The starting design was a 67-residue minibinder against 50S ribosomal protein L18e from the DPANN group of archaea. All structures and binding outcomes here were predicted computationally, and none was measured experimentally.

Target sequence: MRRTGPTKKSTRLLIRALKKASIERKQRVWKTIAQLLEKPRRQRAYVNLQKIRRLNKRFKGKTLVVPGKVLGTGILEEKVSVSALEWSESAYKKITANQGNLASIKSVLEQKEKPAHIMIIK

Starting binder: MSKEKILRLLSKFPDPDYYYYFIDGYYDENGEITEEEAVDIVAFILINISDDDYSDDDIRKIIKKLL

A model of the two together, with the target as the first chain:
């Protein structure tokens, strides 16, 4: 039976942590990510490597955050740093093959990344 | 560029609320964003909403037209 909002416990805990961080750190970025994750899975972001490459070429030194799933479609020939809720195996292989990093959104929150270095991709 | 101008510029694009967090990181002590920073903000928006590539000069023209 489908319900509104996220049903997976780990996702609910992440959303709670993001909202708490938004208040405690006075940084809107965490609330924005949390609101995007509250969408039903079908309505969340699905971002392929082509869009990631376009952003990475234009914006160096940024952490790209996908509040959804990273898909392996597209060519990637450069190092990128991406955090997401989930990803395909193909996306992970392509990113790591180019010496990049693909990790959970929780890692961005725990590393206390500066808001100016975060780009939310949707 | 003043905060009021950049917010007016954002309002010309779809879903402007998604980008408010991004501009929070750009304001200096005087609450202003440089022209080069405004180009960066609009470039980010355009990549999110379009598959077309825009040069910085294209973006400067877009900003001038919208403001």
């Amino acid at each position: 039976m489908r319900r509104t909002g996220p049903t997976k416990k780990s996702t609910r805990l992440l959303i709670r942590a993001l909202k708490k961080a938004s208040i405690e750190r006075k940084q809107r970025v965490w609330k924005t990510i949390a609101q995007l994750l509250e969408k039903p899975r079908r309505q969340r972001a699905y971002v392929n490597l082509q869009k990631i490459r376009r952003l990475n070429k234009r914006f160096k030194g940024k952490t790209l955050v996908v509040p959804g799933k990273v898909l392996g479609t597209g060519i990637l020939e450069e190092k990128v740093s991406v955090s997401a809720l989930e990803w395909s195996e193909s996306a992970y292989k392509k990113i790591t093959a180019n010496q990049g990093n693909l990790a959970s959104i929780k890692s961005v929150l725990e590393q206390k990344e500066k808001p100016a270095h975060i780009m939310i991709i949707k | 560029m003043s905060k009021e101008k950049i917010l007016r510029l954002l309002s010309k694009f779809p879903d402007p609320d998604y980008y408010y967090y991004f501009i929070d990181g750009y304001y200096d002590e005087n609450g202003e964003i440089t022209e080069e920073e405004a180009v960066d903000i609009v470039a980010f928006i355009l990549i999110n909403i379009s598959d077309d590539d825009y040069s910085d000069d294209d973006i400067r023209k877009i900003i001038k037209k919208l403001l």

The binder sat on the target mainly through helices 2 and 3. On helix 2, Y18, Y20, Y21 and F22 covered a patch formed by target R28, V29, L36, M119, I120 and K122. On helix 3, F44 and I47 lay against target R54, L55, R58, F59 and M119. Binder acids formed salt bridges around these patches: D15 with target K122, D24 with R28, D53 with R54, and D40 and D56 with R58.

## Step 1: N48Q

N48Q, in helix 3, left predicted binding essentially unchanged. N48 hydrogen-bonded through its backbone to target K51 and also bonded to the backbone of target K122. The longer glutamine kept these bonds and reached the backbone of target I120, without evident benefit. The starting design remained the baseline.

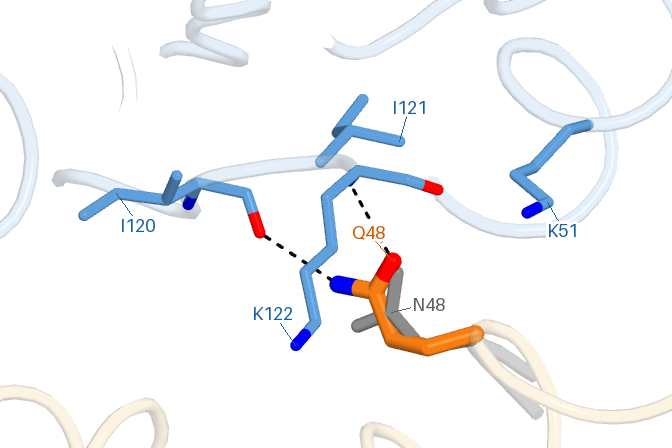
N48Q beside target K51, I120 and K122, with the old side chain in gray, the new one in orange and target residues in blue. Here and below, any dashes link polar atoms that lie close in one sampled model; the discussion ignores those that don't recur across predictions.

## Step 2: Y21I

Y21I, in helix 2, scored far below the baseline. The tyrosine had rested against target R28, V29 and I120 and hydrogen-bonded to the I120 backbone. Isoleucine reached only target T32, and binder Y18 lost target L36. A short, branched side chain apparently could not span this site.

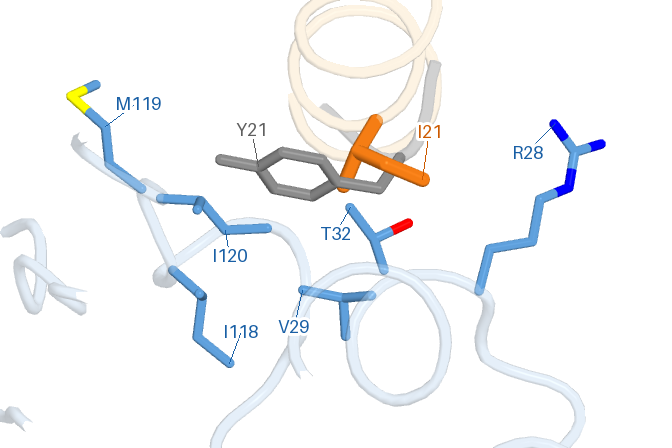
Y21I among target R28, V29, T32 and I120.

## Step 3: D53W

The loop replacement D53W reduced predicted binding. Tryptophan lay against target R54 but could not keep the salt bridge. Binder I47 and S50 also lost R54, and F44 lost target L55, although N48 gained a bond to the target I120 backbone. Charge pairing seemed to suit this arginine better than bulk.

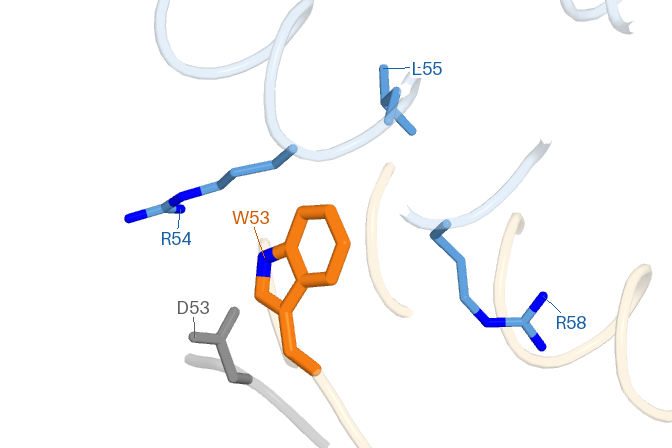
D53W near target R54, L55 and R58.

## Step 4: Y21D

With Y21D, predicted binding was greatly reduced. Aspartate still touched target R28 and V29, adding a salt bridge to R28 and a hydrogen bond to T32. However, it lost target I120, and binder I47 came away from target R58. The new polar contacts apparently could not replace a broad aromatic surface.

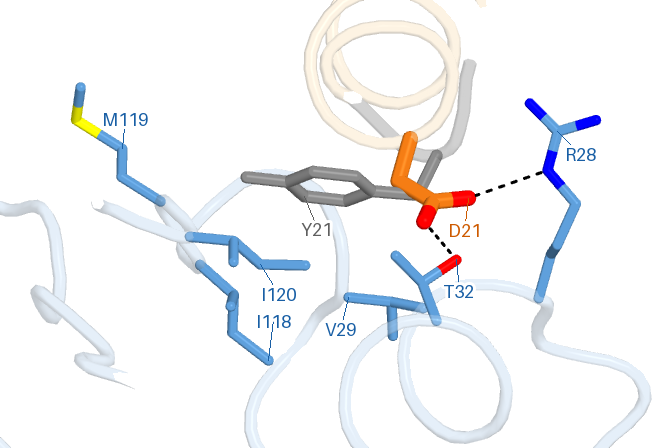
Y21D with target R28, V29, T32 and I120.

## Step 5: Y20W

Y20W, in helix 2, scored below the baseline. Both rings leaned on target R28, a common pairing between aromatics and arginine, so the contacts did not explain the drop.

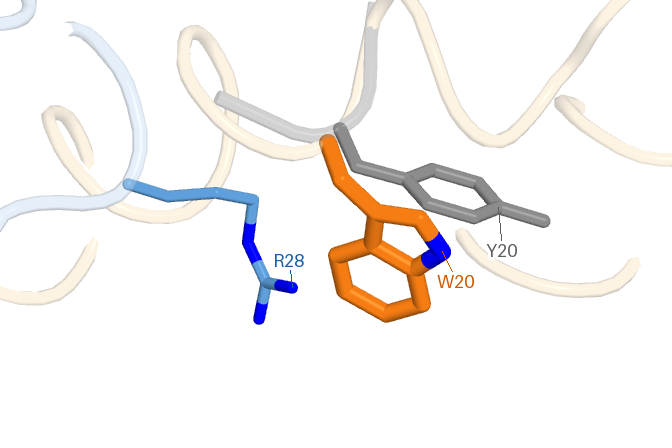
Y20W next to target R28.

## Step 6: D15Y/N48A

Together, D15Y/N48A reduced predicted binding. At loop position 15, the salt bridge to target K122 gave way to a tyrosine with no lasting contact. A48 only grazed target K51 and K122, without the earlier hydrogen bonds, and binder S50 lost its bond to target R54. Either replacement could have been responsible, since each removed polar interactions.

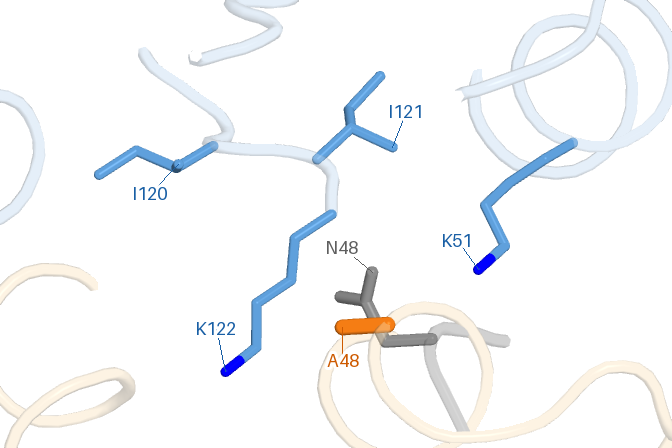
N48A near target K51, I120 and K122.

## Step 7: D28G/E29D

D28G/E29D scored level with the baseline and was not kept. Neither binder loop position engaged the target consistently before or after, which fitted the neutral result.

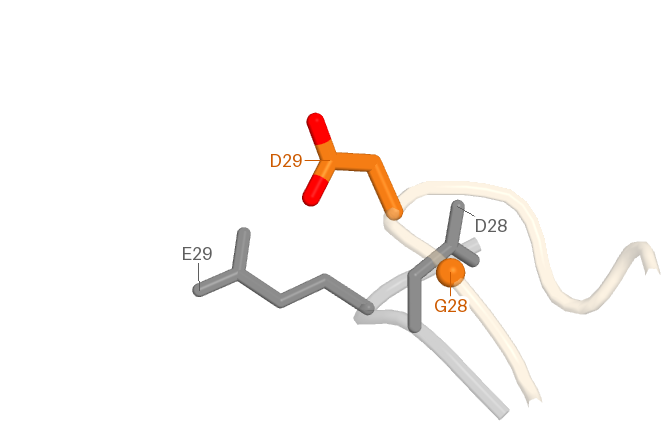
D28G/E29D, with no target residue close enough to be drawn.

## Step 8: Y18F

Y18F, in helix 2, improved predicted binding and was carried forward. Phenylalanine retained target L36 and K122 and added T32 and I120. Burying a hydroxyl without a hydrogen-bond partner is costly, so removing it plausibly let the ring settle further into this largely nonpolar patch.

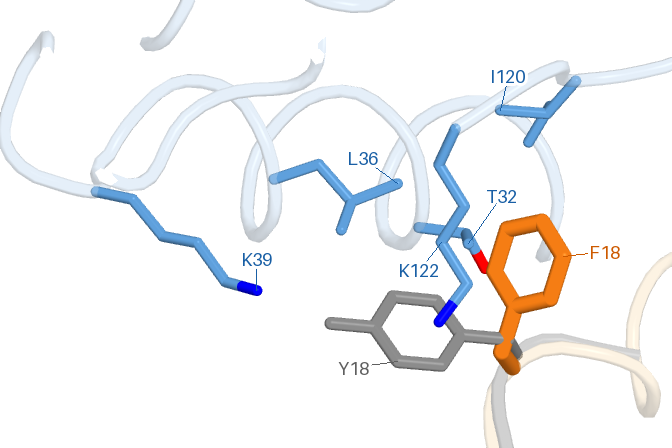
Y18F among target T32, L36, I120 and K122.

## Step 9: Y21V

Y21V scored far below the new baseline. Y21 had by now been touching target T32 as well as R28, V29 and I120. Valine kept only T32 and lost the bond to the I120 backbone, while binder F18 lost T32. Like isoleucine, it suggested that hydrophobicity without reach was insufficient.

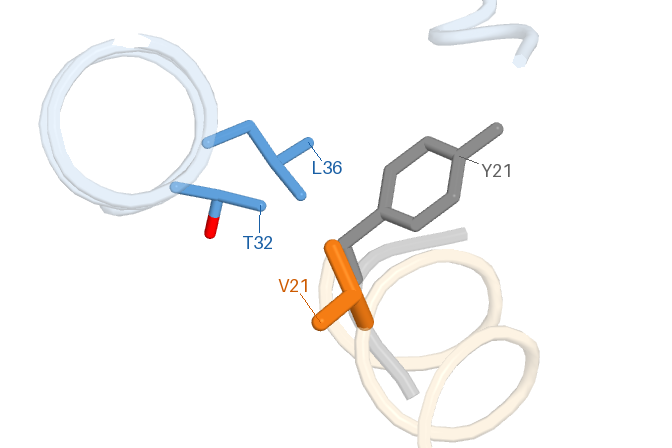
Y21V near target T32 and L36, with the old binder laid onto the new pose.

## Step 10: D56Q

Predicted binding was reduced by D56Q in helix 4. The salt bridge to target R58 dwindled to a glancing contact, and binder S50 and D52 lost their backbone bonds to target R54. Gains elsewhere, from Y21 to target I118 and from F44 and N48 to target I120, did not compensate. The negative charge probably helped hold the neighbouring loop against the target.

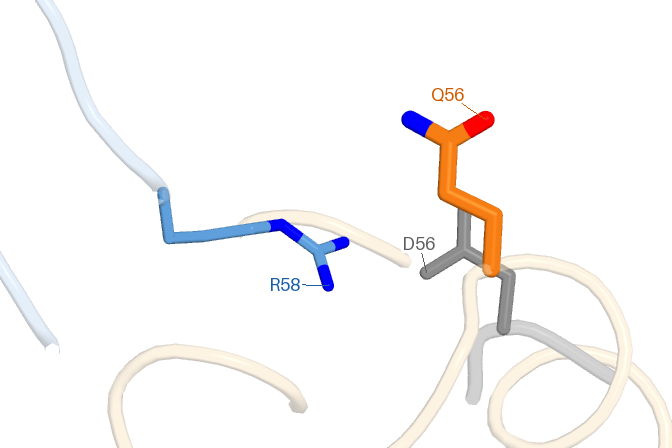
D56Q beside target R58.

## Step 11: G25N

G25N, in helix 2, scored above the baseline and was kept alongside Y18F. Glycine had made no stable contact, whereas asparagine rested against target A116. The gain may have come from filling space that glycine, lacking a side chain, had left empty.

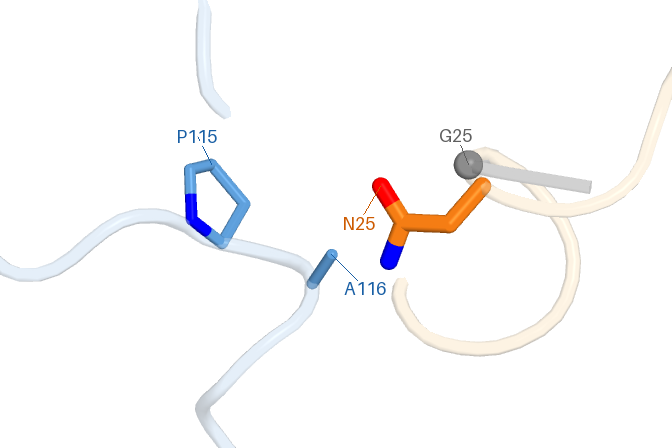
G25N with target P115 and A116.

## Step 12: Y20Q/D52W

Y20Q/D52W sharply reduced predicted binding. Q20 lost the ring's contact with target R28, and in the loop W52 merely brushed target R54, where D52 had made a backbone hydrogen bond. Binder F18 also lost target T32, and Y21 lost R28 and V29. Helix 2 appeared to loosen, though the effects of the replacements could not be separated.

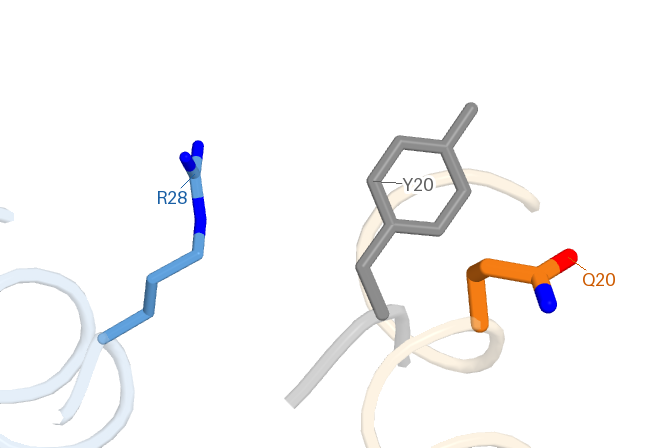
Y20Q near target R28.

## Step 13: Y21W

Predicted binding was about the same with Y21W, and the baseline kept tyrosine. Tryptophan gave up target R28, V29, T32 and I120, including the backbone hydrogen bond, and settled against A116 and M119. This suggested that a large aromatic ring mattered more here than any particular contact.

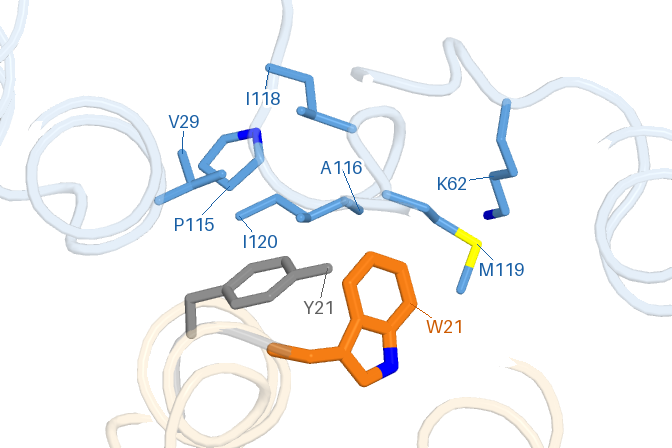
Y21W among target V29, A116, M119 and I120.

## Step 14: D24Q/V39Q

The pair D24Q/V39Q scored below the baseline. In helix 2, neutral Q24 kept only a faint contact with target R28 in place of the salt bridge. Position 39, in helix 3, skimmed target R58 both before and after. The lost charge pair was the likelier cause, but it was not tested alone.

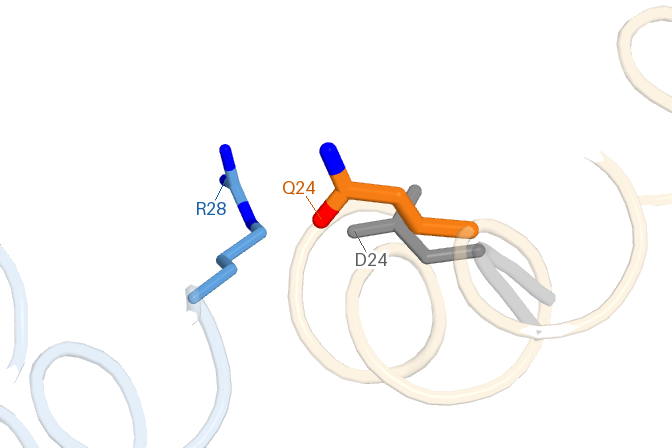
D24Q next to target R28.

## Step 15: Y21R/I59M

A large reduction in predicted binding followed Y21R/I59M. R21 touched target T32 and hydrogen-bonded to Q35 but lost R28, V29 and I120. Binder F18 lost target T32 and L36, and Y20 lost R28. Meanwhile M59, in helix 4, newly reached target R58, and N48 gained a bond to target K51. Removing the ring and placing a positive charge near target R28 plausibly did the damage, although I59M could have contributed.

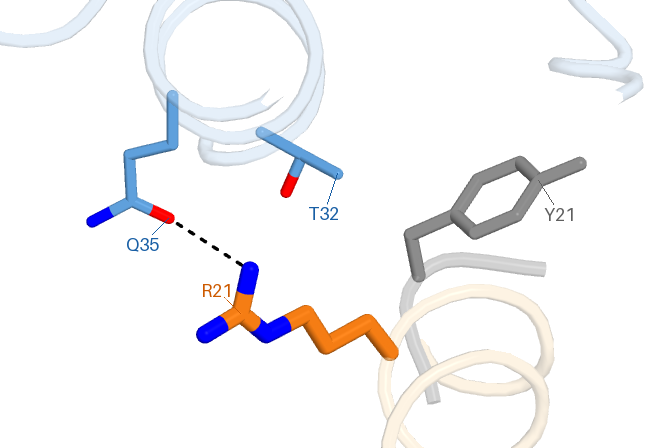
Y21R near target T32 and Q35, with the old binder laid onto the new pose.

## Step 16: Y21I

Y21I, now in a binder carrying F18 and N25, again scored far below the baseline. Of the tyrosine's partners, isoleucine kept only target T32. Binder F18, Y20 and N25 lost target T32, R28 and A116 respectively, suggesting that the ring at 21 helped seat the whole helix.

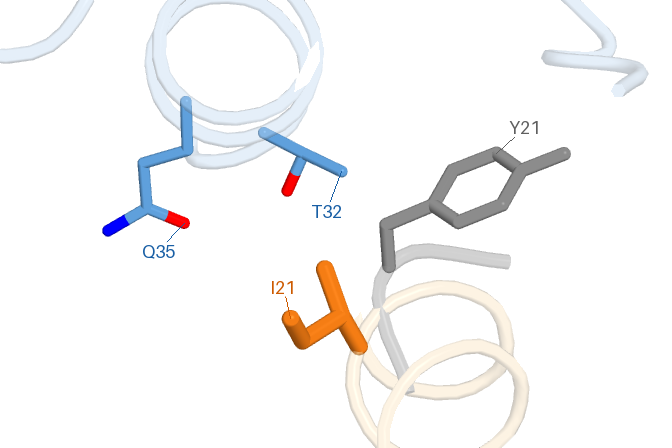
Y21I beside target T32 and Q35, with the old binder laid onto the new pose.

## Step 17: D40E/N48Q

D40E/N48Q, both in helix 3, improved predicted binding and joined the baseline. D40 had formed a salt bridge with target R58 and touched F59, whereas E40 only grazed them. In the preceding baseline, N48 had retained just its backbone bond to target K51, and Q48 added bonds to the backbones of target I120 and K122. Glutamine's reach was a plausible explanation, but N48Q alone had been neutral on the starting design, so neither replacement could take sole credit.

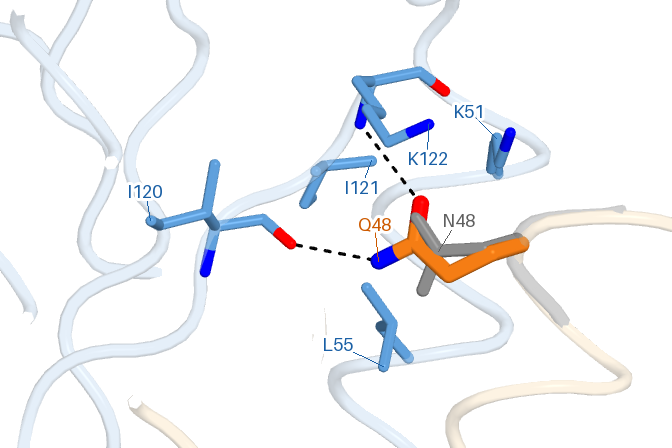
N48Q among target K51, L55, I120 and K122.

## Step 18: F18Y

The reversion F18Y greatly reduced predicted binding, and F18 stayed. Tyrosine kept target L36 and K122 but lost T32 and I120. This mirrored step 8 and supported the inference that the patch disfavored a hydroxyl.

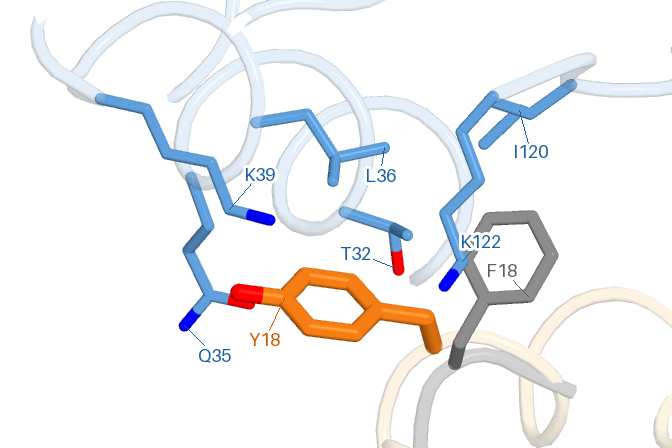
F18Y with target T32, L36, I120 and K122.

## The final design

The best design carried Y18F/G25N/D40E/N48Q. It scored far above the start, and its interface was predicted with confidence.

Final binder: MSKEKILRLLSKFPDPDFYYYFIDNYYDENGEITEEEAVEIVAFILIQISDDDYSDDDIRKIIKKLL

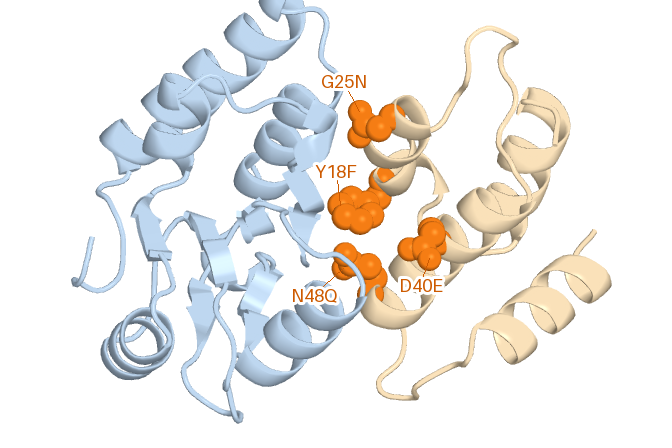
The final complex, with the target in pale blue, the binder in pale orange and side chains that differ from the start as orange spheres.

Against this target, the predictions favored an aromatic face on binder helix 2. That meant phenylalanine at 18 against target T32, L36 and I120, tyrosine at 20 against R28, and a large ring, tyrosine or tryptophan, at 21. Asparagine at 25 extended this face to target A116. On helix 3, E40 and Q48 were favored as a pair, with the glutamine bonding to the target backbone. Binder F22, F44 and I47 supplied nonpolar contacts around target L55, F59 and M119, but were never varied.

Around that core, the predictions favored acids facing the target's basic residues: D53 at R54, D56 at R58 and, on evidence from paired replacements only, D15 at K122 and D24 at R28. They disfavored neutralizing those acids, restoring the hydroxyl at 18 or enlarging 20 to tryptophan, and most consistently, putting a nonaromatic side chain at 21.